Single-residue changes in a nanobody against a tail component

The target was a tail component, possibly one domain of the full protein: MDLVEQVYEALAKDTKLTELLADGKEGIRADLTSYSGRYPVLCYQVISDVPHLFGDDLELARRVTVQISVLTRNGSDAEIVVRVQKIMNSLGWTRESTNRIMDGKIRVTVIRFIVAEVEYE
The starting binder was a nanobody, numbered here sequentially along its chain: QVQLQESGGGLVQAGGSLRLSCTYSGQGFRNYVMGWFRQAPGKERETVATIFNNPSSTQYADAVKGRFTISRDNAKDTVYLEMNSLKPEDTAVYYCASYSVLSYSPTPDNWGQGTQVTVSS

A model of the two together, with the target as the first chain:
Amino acid sequence: MDLVEQVYEALAKDTKLTELLADGKEGIRADLTSYSGRYPVLCYQVISDVPHLFGDDLELARRVTVQISVLTRNGSDAEIVVRVQKIMNSLGWTRESTNRIMDGKIRVTVIRFIVAEVEYE
Amino acid sequence: QVQLQESGGGLVQAGGSLRLSCTYSGQGFRNYVMGWFRQAPGKERETVATIFNNPSSTQYADAVKGRFTISRDNAKDTVYLEMNSLKPEDTAVYYCASYSVLSYSPTPDNWGQGTQVTVSS
């Protein structure tokens, strides 16, 4: 199971998180292009996947950044954000940043997480 | 404050086995990349093995592949190095170290004090 599948499965299996989403686990999306459901909804994306050096012998690994966007309308996203952070932390991902923007009436909380692993083939 | 404490070093005959442990004190052990390094007299410190914050992901120096196994127990905040088929050239001080995935430096953020491994012929 690749990293993105592991992230999806962990989010989708967490009932405390899915109960907070308007469409349950169907609201955990790789993209929103064809999504016609309601808010709150999550979107997860790999936004960086780059080689990275660990150790003094110049061996390469990959440093992967996943962005999780929490989209809400007319309500607080705080409980969802906390739950996402707990799930990702339990998988070993390190939170890099959290940023909030408004897109019209929609609040978008963008959370970025980083993990390292051996370079895949 | 992050502290790393190695144990399990000692004197062993060539062909023997030894298991090193490194106990991590502090927050966020599961989010760190962990490594074992070694330094023989008159040589530069070298990477021996790395276990990533995706723990199915490991790397080994060529000289130890097939003989050494790195593992971690996130419930006990401990990383291990199982050393089999030991050779006199494995004689060194072995160091445990941790890396933050938020750092772009290829060198560890924290180091243990080291444990001596001596392999007699």
Both the structures and the binding outcomes described below were computed from modelled complexes of target and binder, and none was measured.

For the Asn31 to Tyr mutant, the interface with the target was predicted to bind worse, so the starting design remained the working design. Asn31 sits in the first CDR loop. Its side chain hydrogen-bonded to target Asn89 and to the backbone of Gly92 and Trp93, while its own backbone bonded to Thr94. The model could not place Tyr31 reliably. A likely reason is that a bulky ring cannot replace a small amide that meets several polar partners at once.

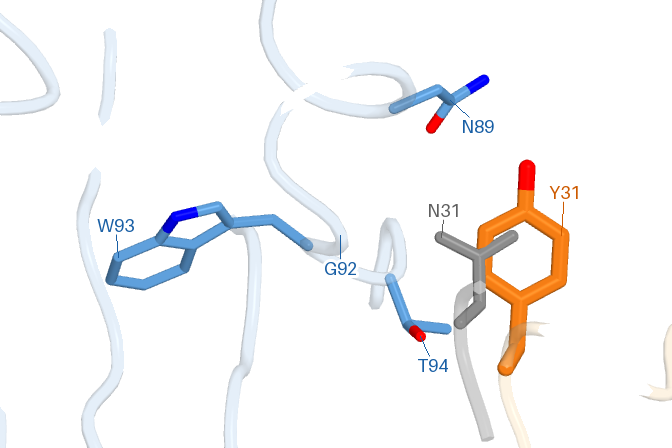
Close-up of Asn31 to Tyr with target residues Asn89, Gly92, Trp93 and Thr94; the old side chain is gray, the new one orange and the target's residues blue. Throughout, dashed lines are the polar contacts of just the one model drawn; the discussion ignores those that don't recur across predictions.

The Ser105 to Thr mutant showed essentially unchanged predicted binding, and the change was not carried forward. Ser105, in the third CDR loop, came only marginally near target His52, and Thr105 did the same. Binder Arg30 gained a contact with target Asn89, with no visible benefit. The added methyl group probably mattered little because the side chain had so little to touch.

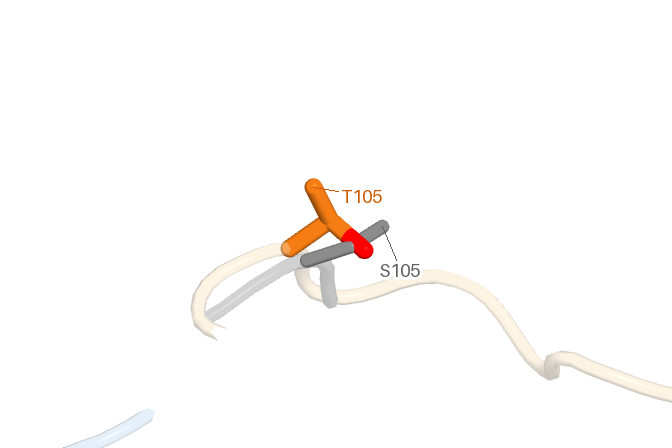
Close-up of Ser105 to Thr, with no target residue close enough to be drawn.

As for the Arg30 to Ile mutant, it was predicted to bind the target better, and Ile30 entered the working design. Arg30, in the first CDR loop, had lain against target Ser90 and hydrogen-bonded to its backbone. Ile30 rested on Gly92 instead. Hydrogen bonds were also lost nearby: from Asn31 to Gly92 and Thr94, and from Asn53 to Ala116. The contacts therefore do not account for the gain. One possibility is that an apolar side chain gives up its water more cheaply than a charged one.

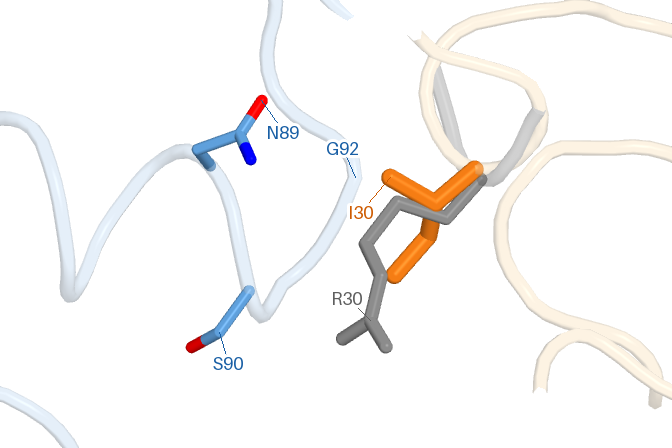
Close-up of Arg30 to Ile with target residues Asn89, Ser90 and Gly92.

For the Phe52 to Leu mutant, the interface with the target was predicted to bind far worse, and Phe52 was kept. This residue of the second CDR loop lay against target Phe54, Ala61, Ala116, Glu117 and Val118, a mostly apolar surface. The modelled position of Leu52 was too uncertain to interpret. Leucine is also apolar, so the loss may reflect its smaller size and missing aromatic ring.

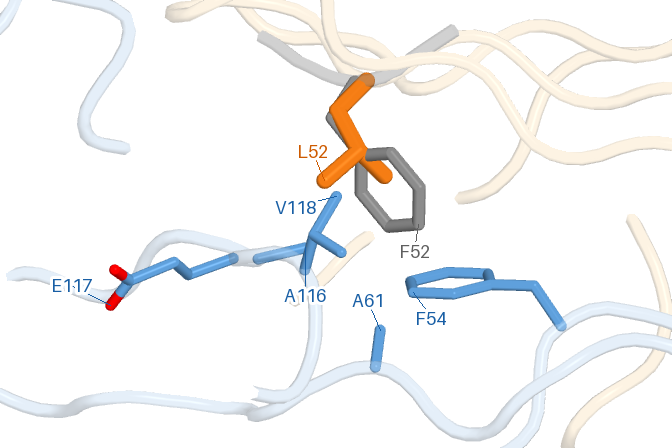
Close-up of Phe52 to Leu with target residues Phe54, Ala61, Ala116, Glu117 and Val118.

The Ile30 to Trp mutant showed far poorer predicted binding, and the working design kept Ile30. The isoleucine had rested on target Gly92, whereas Trp30 had no dependable placement. Both side chains are largely apolar, which makes the much greater bulk of tryptophan the likelier problem.

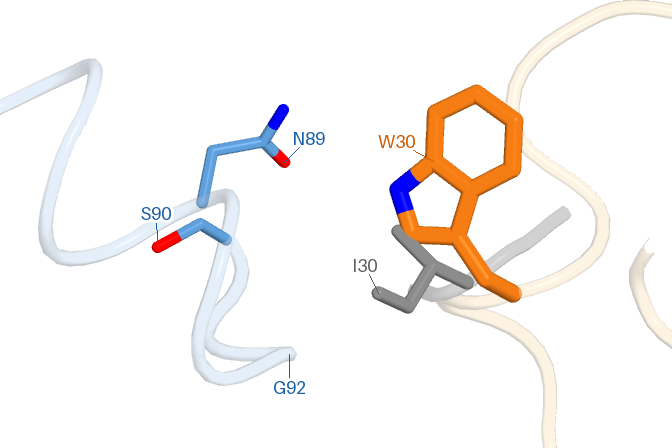
Close-up of Ile30 to Trp with target residues Asn89, Ser90 and Gly92.

As for the Ser57 to Met mutant, it was predicted to bind the target far worse, and the change was dropped. Ser57, in the second CDR loop, hydrogen-bonded to target Glu117 and touched Val118. No trustworthy arrangement emerged for Met57. Methionine is longer and cannot form the hydrogen bond that the serine hydroxyl made with the acidic Glu117, which may explain the loss.

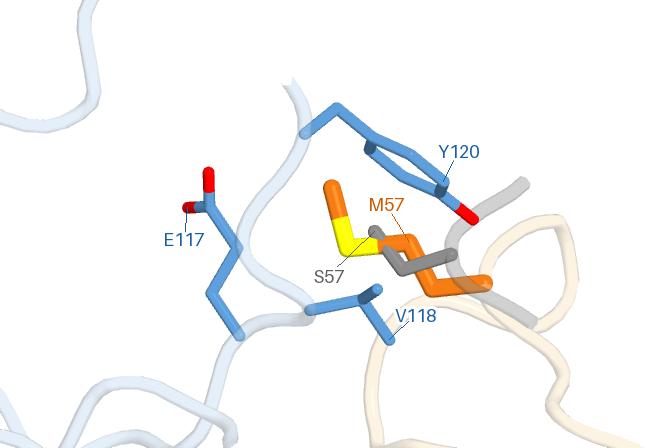
Close-up of Ser57 to Met with target residues Glu117, Val118 and Tyr120.

For the Phe52 to Trp mutant, the interface with the target was predicted to bind far worse, and Phe52 again stayed. The phenylalanine still touched Phe54, Ala61, Ala116, Glu117 and Val118 of the target, but Trp52 could not be positioned with confidence. Tryptophan keeps the aromatic character, so its larger size is the probable difficulty, just as leucine may have been too small.

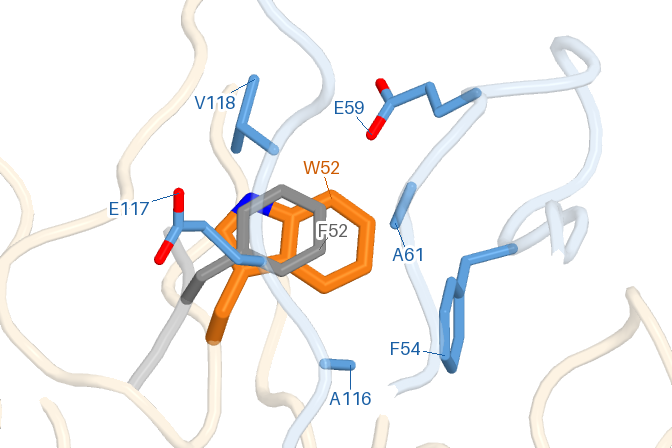
Close-up of Phe52 to Trp with target residues Phe54, Glu59, Ala61, Ala116, Glu117 and Val118.

The Leu102 to Phe mutant showed far poorer predicted binding, and Leu102 was retained. In the third CDR loop, this leucine lay against target Thr94 and Glu96. The model was unsure where Phe102 would go. Both residues are apolar, so the broader, more rigid ring was perhaps too large for this spot.

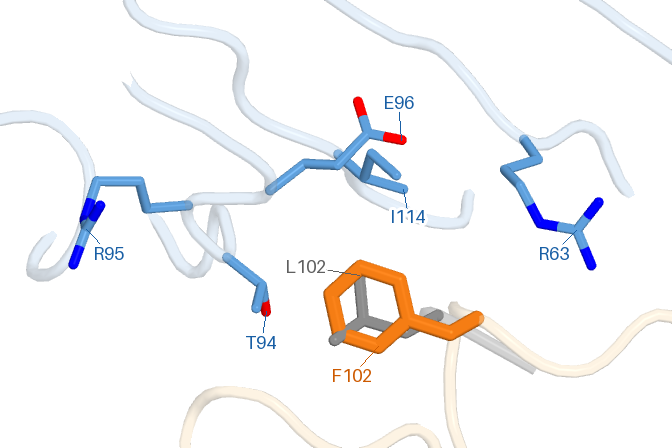
Close-up of Leu102 to Phe with target residues Arg63, Thr94, Arg95, Glu96 and Ile114.

As for the Tyr99 to Phe mutant, it was predicted to bind the target better, and Phe99 joined Ile30 in the working design. Tyr99, in the third CDR loop, had touched target Phe54 and Gly55 and hydrogen-bonded to the Gly55 backbone. Phe99 kept both contacts but lost that bond. Elsewhere, the backbones of Thr47 and Ser105 gained hydrogen bonds to target Asp57 and His52, and Pro106 met Asp56. The ring itself may matter more here than the hydroxyl, which costs something to strip of water.

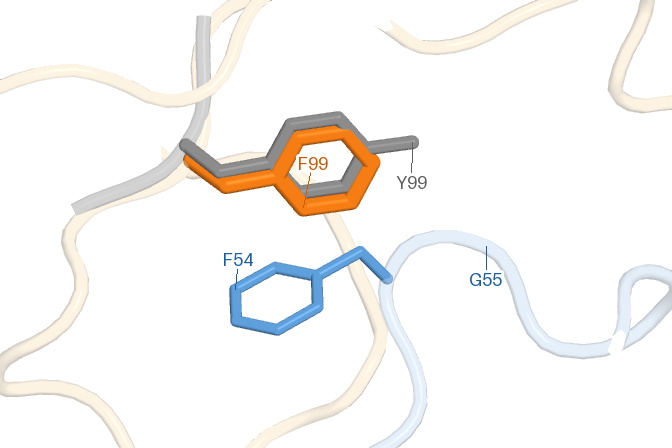
Close-up of Tyr99 to Phe with target residues Phe54 and Gly55.

For the Tyr104 to Asp mutant, the interface with the target was predicted to bind better, and Asp104 was added to Ile30 and Phe99 in the working design. Tyr104, also in the third CDR loop, had lain against target Arg63. Asp104 formed a salt bridge with it instead, and the pairing of opposite charges is a plausible source of the gain. In addition, Leu102 reached target Ile114, and binder Glu46 no longer sat close to the like-charged Asp57 of the target.

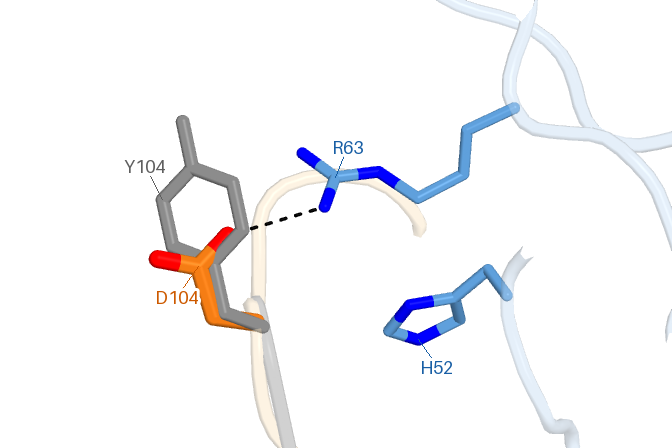
Close-up of Tyr104 to Asp with target residues His52 and Arg63.

The Phe52 to Leu mutant, now tried alongside Phe99 and Asp104, showed far poorer predicted binding, and the working design was unchanged. This time Leu52 could be placed. It kept contact with target Phe54, Ala116, Glu117 and Val118 but lost Ala61. Ser57 also lost its hydrogen bond to Glu117, while Asn54 gained a contact with Leu91. The smaller, non-aromatic side chain probably filled the site less well.

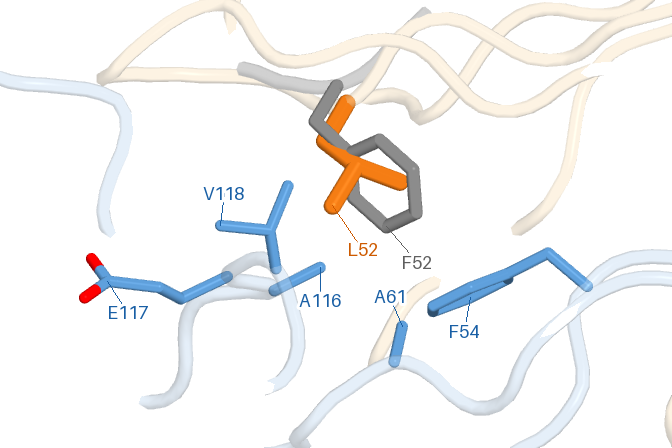
Close-up of Phe52 to Leu, in the design carrying Ile30, Phe99 and Asp104, with target residues Phe54, Ala61, Ala116, Glu117 and Val118.

As for the Phe52 to Tyr mutant, it was predicted to bind the target worse, though not as severely as the other changes at this position, and Phe52 was kept. Tyr52 touched the same five target residues. Around it, Ser57 exchanged its hydrogen bond to Glu117 for one to the Val118 backbone, Thr50 lost Leu58, and Gln59 gained Val118. The added hydroxyl may be poorly suited to a mostly apolar surface.

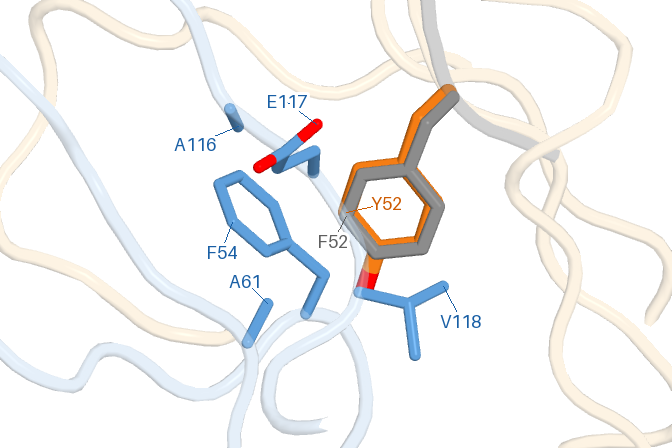
Close-up of Phe52 to Tyr with target residues Phe54, Ala61, Ala116, Glu117 and Val118.

For the Ile30 to Arg mutant, which restored the original residue, the interface with the target was predicted to bind worse, and Ile30 stayed. Arg30 left Gly92 and lay against target Asn89. Ser57 lost its hydrogen bond to Glu117 and its contact with Val118, gaining a bond to the Val118 backbone. The result agreed with the earlier gain from isoleucine and again suggests that a charge is poorly repaid here.

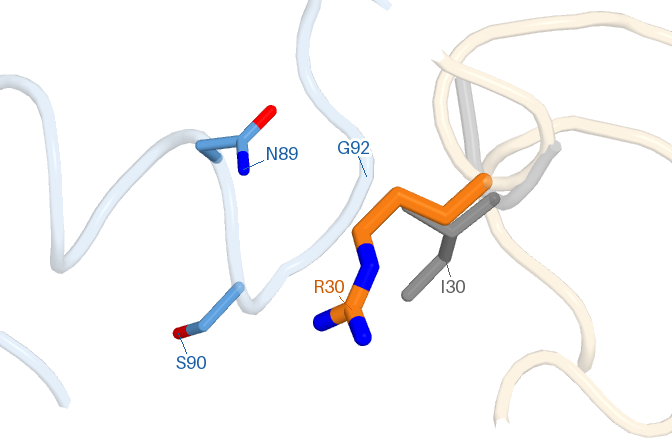
Close-up of Ile30 to Arg with target residues Asn89, Ser90 and Gly92.

The Gln59 to Ser mutant showed far poorer predicted binding, and Gln59 was retained. The glutamine, in the second CDR loop, hydrogen-bonded to the backbone of target Glu59, whereas Ser59 bonded to the Glu59 side chain. Thr47 and Thr50 both lost target Leu58, and Ser57 again exchanged Glu117 for the Val118 backbone. The shorter side chain may have been unable to hold this edge of the interface together.

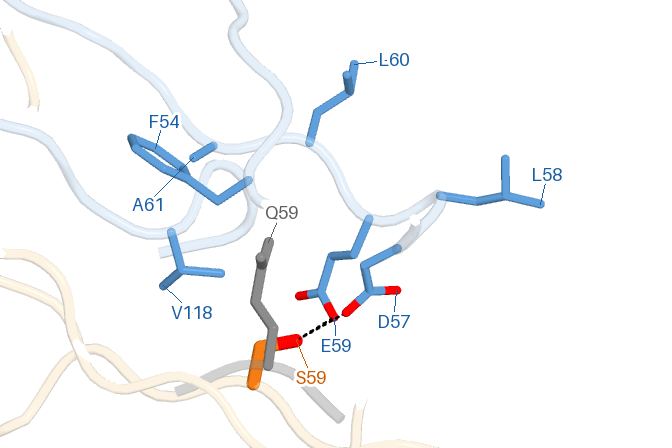
Close-up of Gln59 to Ser with target residues Phe54, Asp57, Leu58, Glu59, Leu60, Ala61 and Val118.

As for the Phe99 to Ile mutant, it was predicted to bind the target worse, and Phe99 was kept. Ile99 still touched target Phe54 but lost Gly55. Backbone hydrogen bonds shifted as well: Leu102 gained one to Arg63, and the bond to His52 passed from Ser105 to Ser103. Isoleucine is apolar but lacks the flat ring, which probably suited Phe54 and Gly55 better.

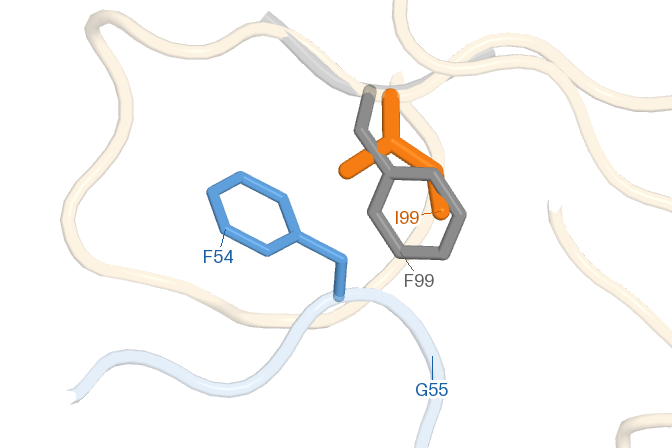
Close-up of Phe99 to Ile with target residues Phe54 and Gly55.

For the Phe99 to Gln mutant, the interface with the target was predicted to bind far worse, and the change was not kept. Phe99 had touched Phe54 and Gly55, but the modelled location of Gln99 was unreliable. A polar amide is a poor substitute for an aromatic ring against Phe54, which may explain the loss.

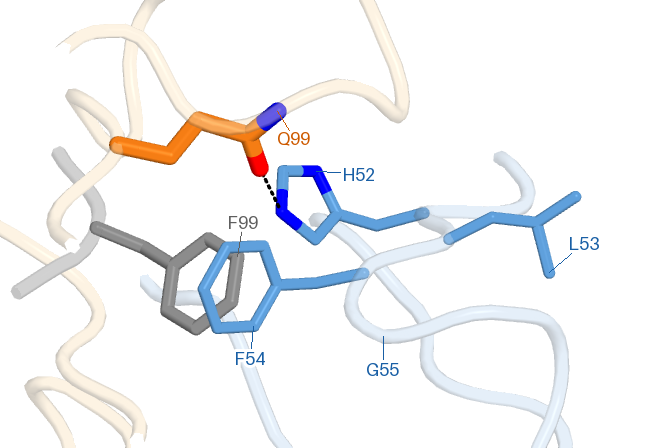
Close-up of Phe99 to Gln with target residues His52, Leu53, Phe54 and Gly55.

The best design overall carried Arg30 to Ile, Tyr99 to Phe and Tyr104 to Asp. It was predicted to bind far better than the starting design, with moderate confidence in its modelled interface: QVQLQESGGGLVQAGGSLRLSCTYSGQGFINYVMGWFRQAPGKERETVATIFNNPSSTQYADAVKGRFTISRDNAKDTVYLEMNSLKPEDTAVYYCASFSVLSDSPTPDNWGQGTQVTVSS

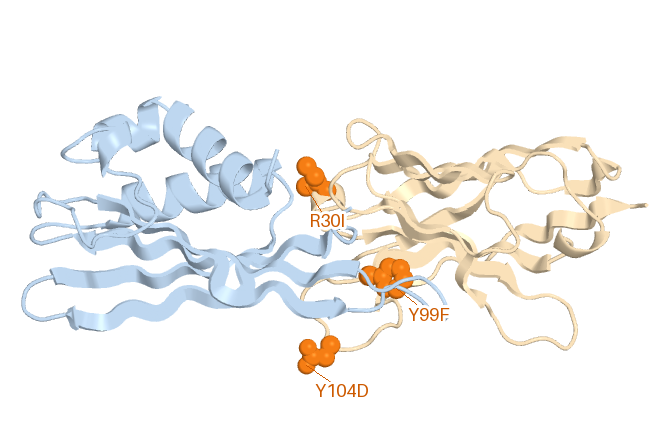
The whole final complex, with the target pale blue, the binder pale orange and the side chains that differ from the start shown as orange spheres.

Taken together, the predictions favor a binder that sets aromatic rings against the apolar part of this target and places polar groups only where they have a partner. Position 52 calls for phenylalanine, facing Phe54, Ala61, Ala116, Glu117 and Val118; leucine, tryptophan and tyrosine all fared worse. Position 99 also favors phenylalanine, against Phe54 and Gly55, over tyrosine, isoleucine and especially glutamine. Position 30 favors a mid-sized apolar side chain near Gly92, with arginine worse and tryptophan worse still. At position 104, an acid facing Arg63 was preferred to tyrosine. Asn31, Ser57, Gln59 and Leu102 are best left alone on this evidence, although each was tested with only one replacement. The first three supply hydrogen bonds, and Leu102 a compact apolar contact. Position 105 tolerated threonine. The changes to avoid are oversized side chains at 30, 52 and 102, the loss of the ring at 52 or 99, and the loss of hydrogen-bonding side chains at 31 and 57 or a shortened one at 59.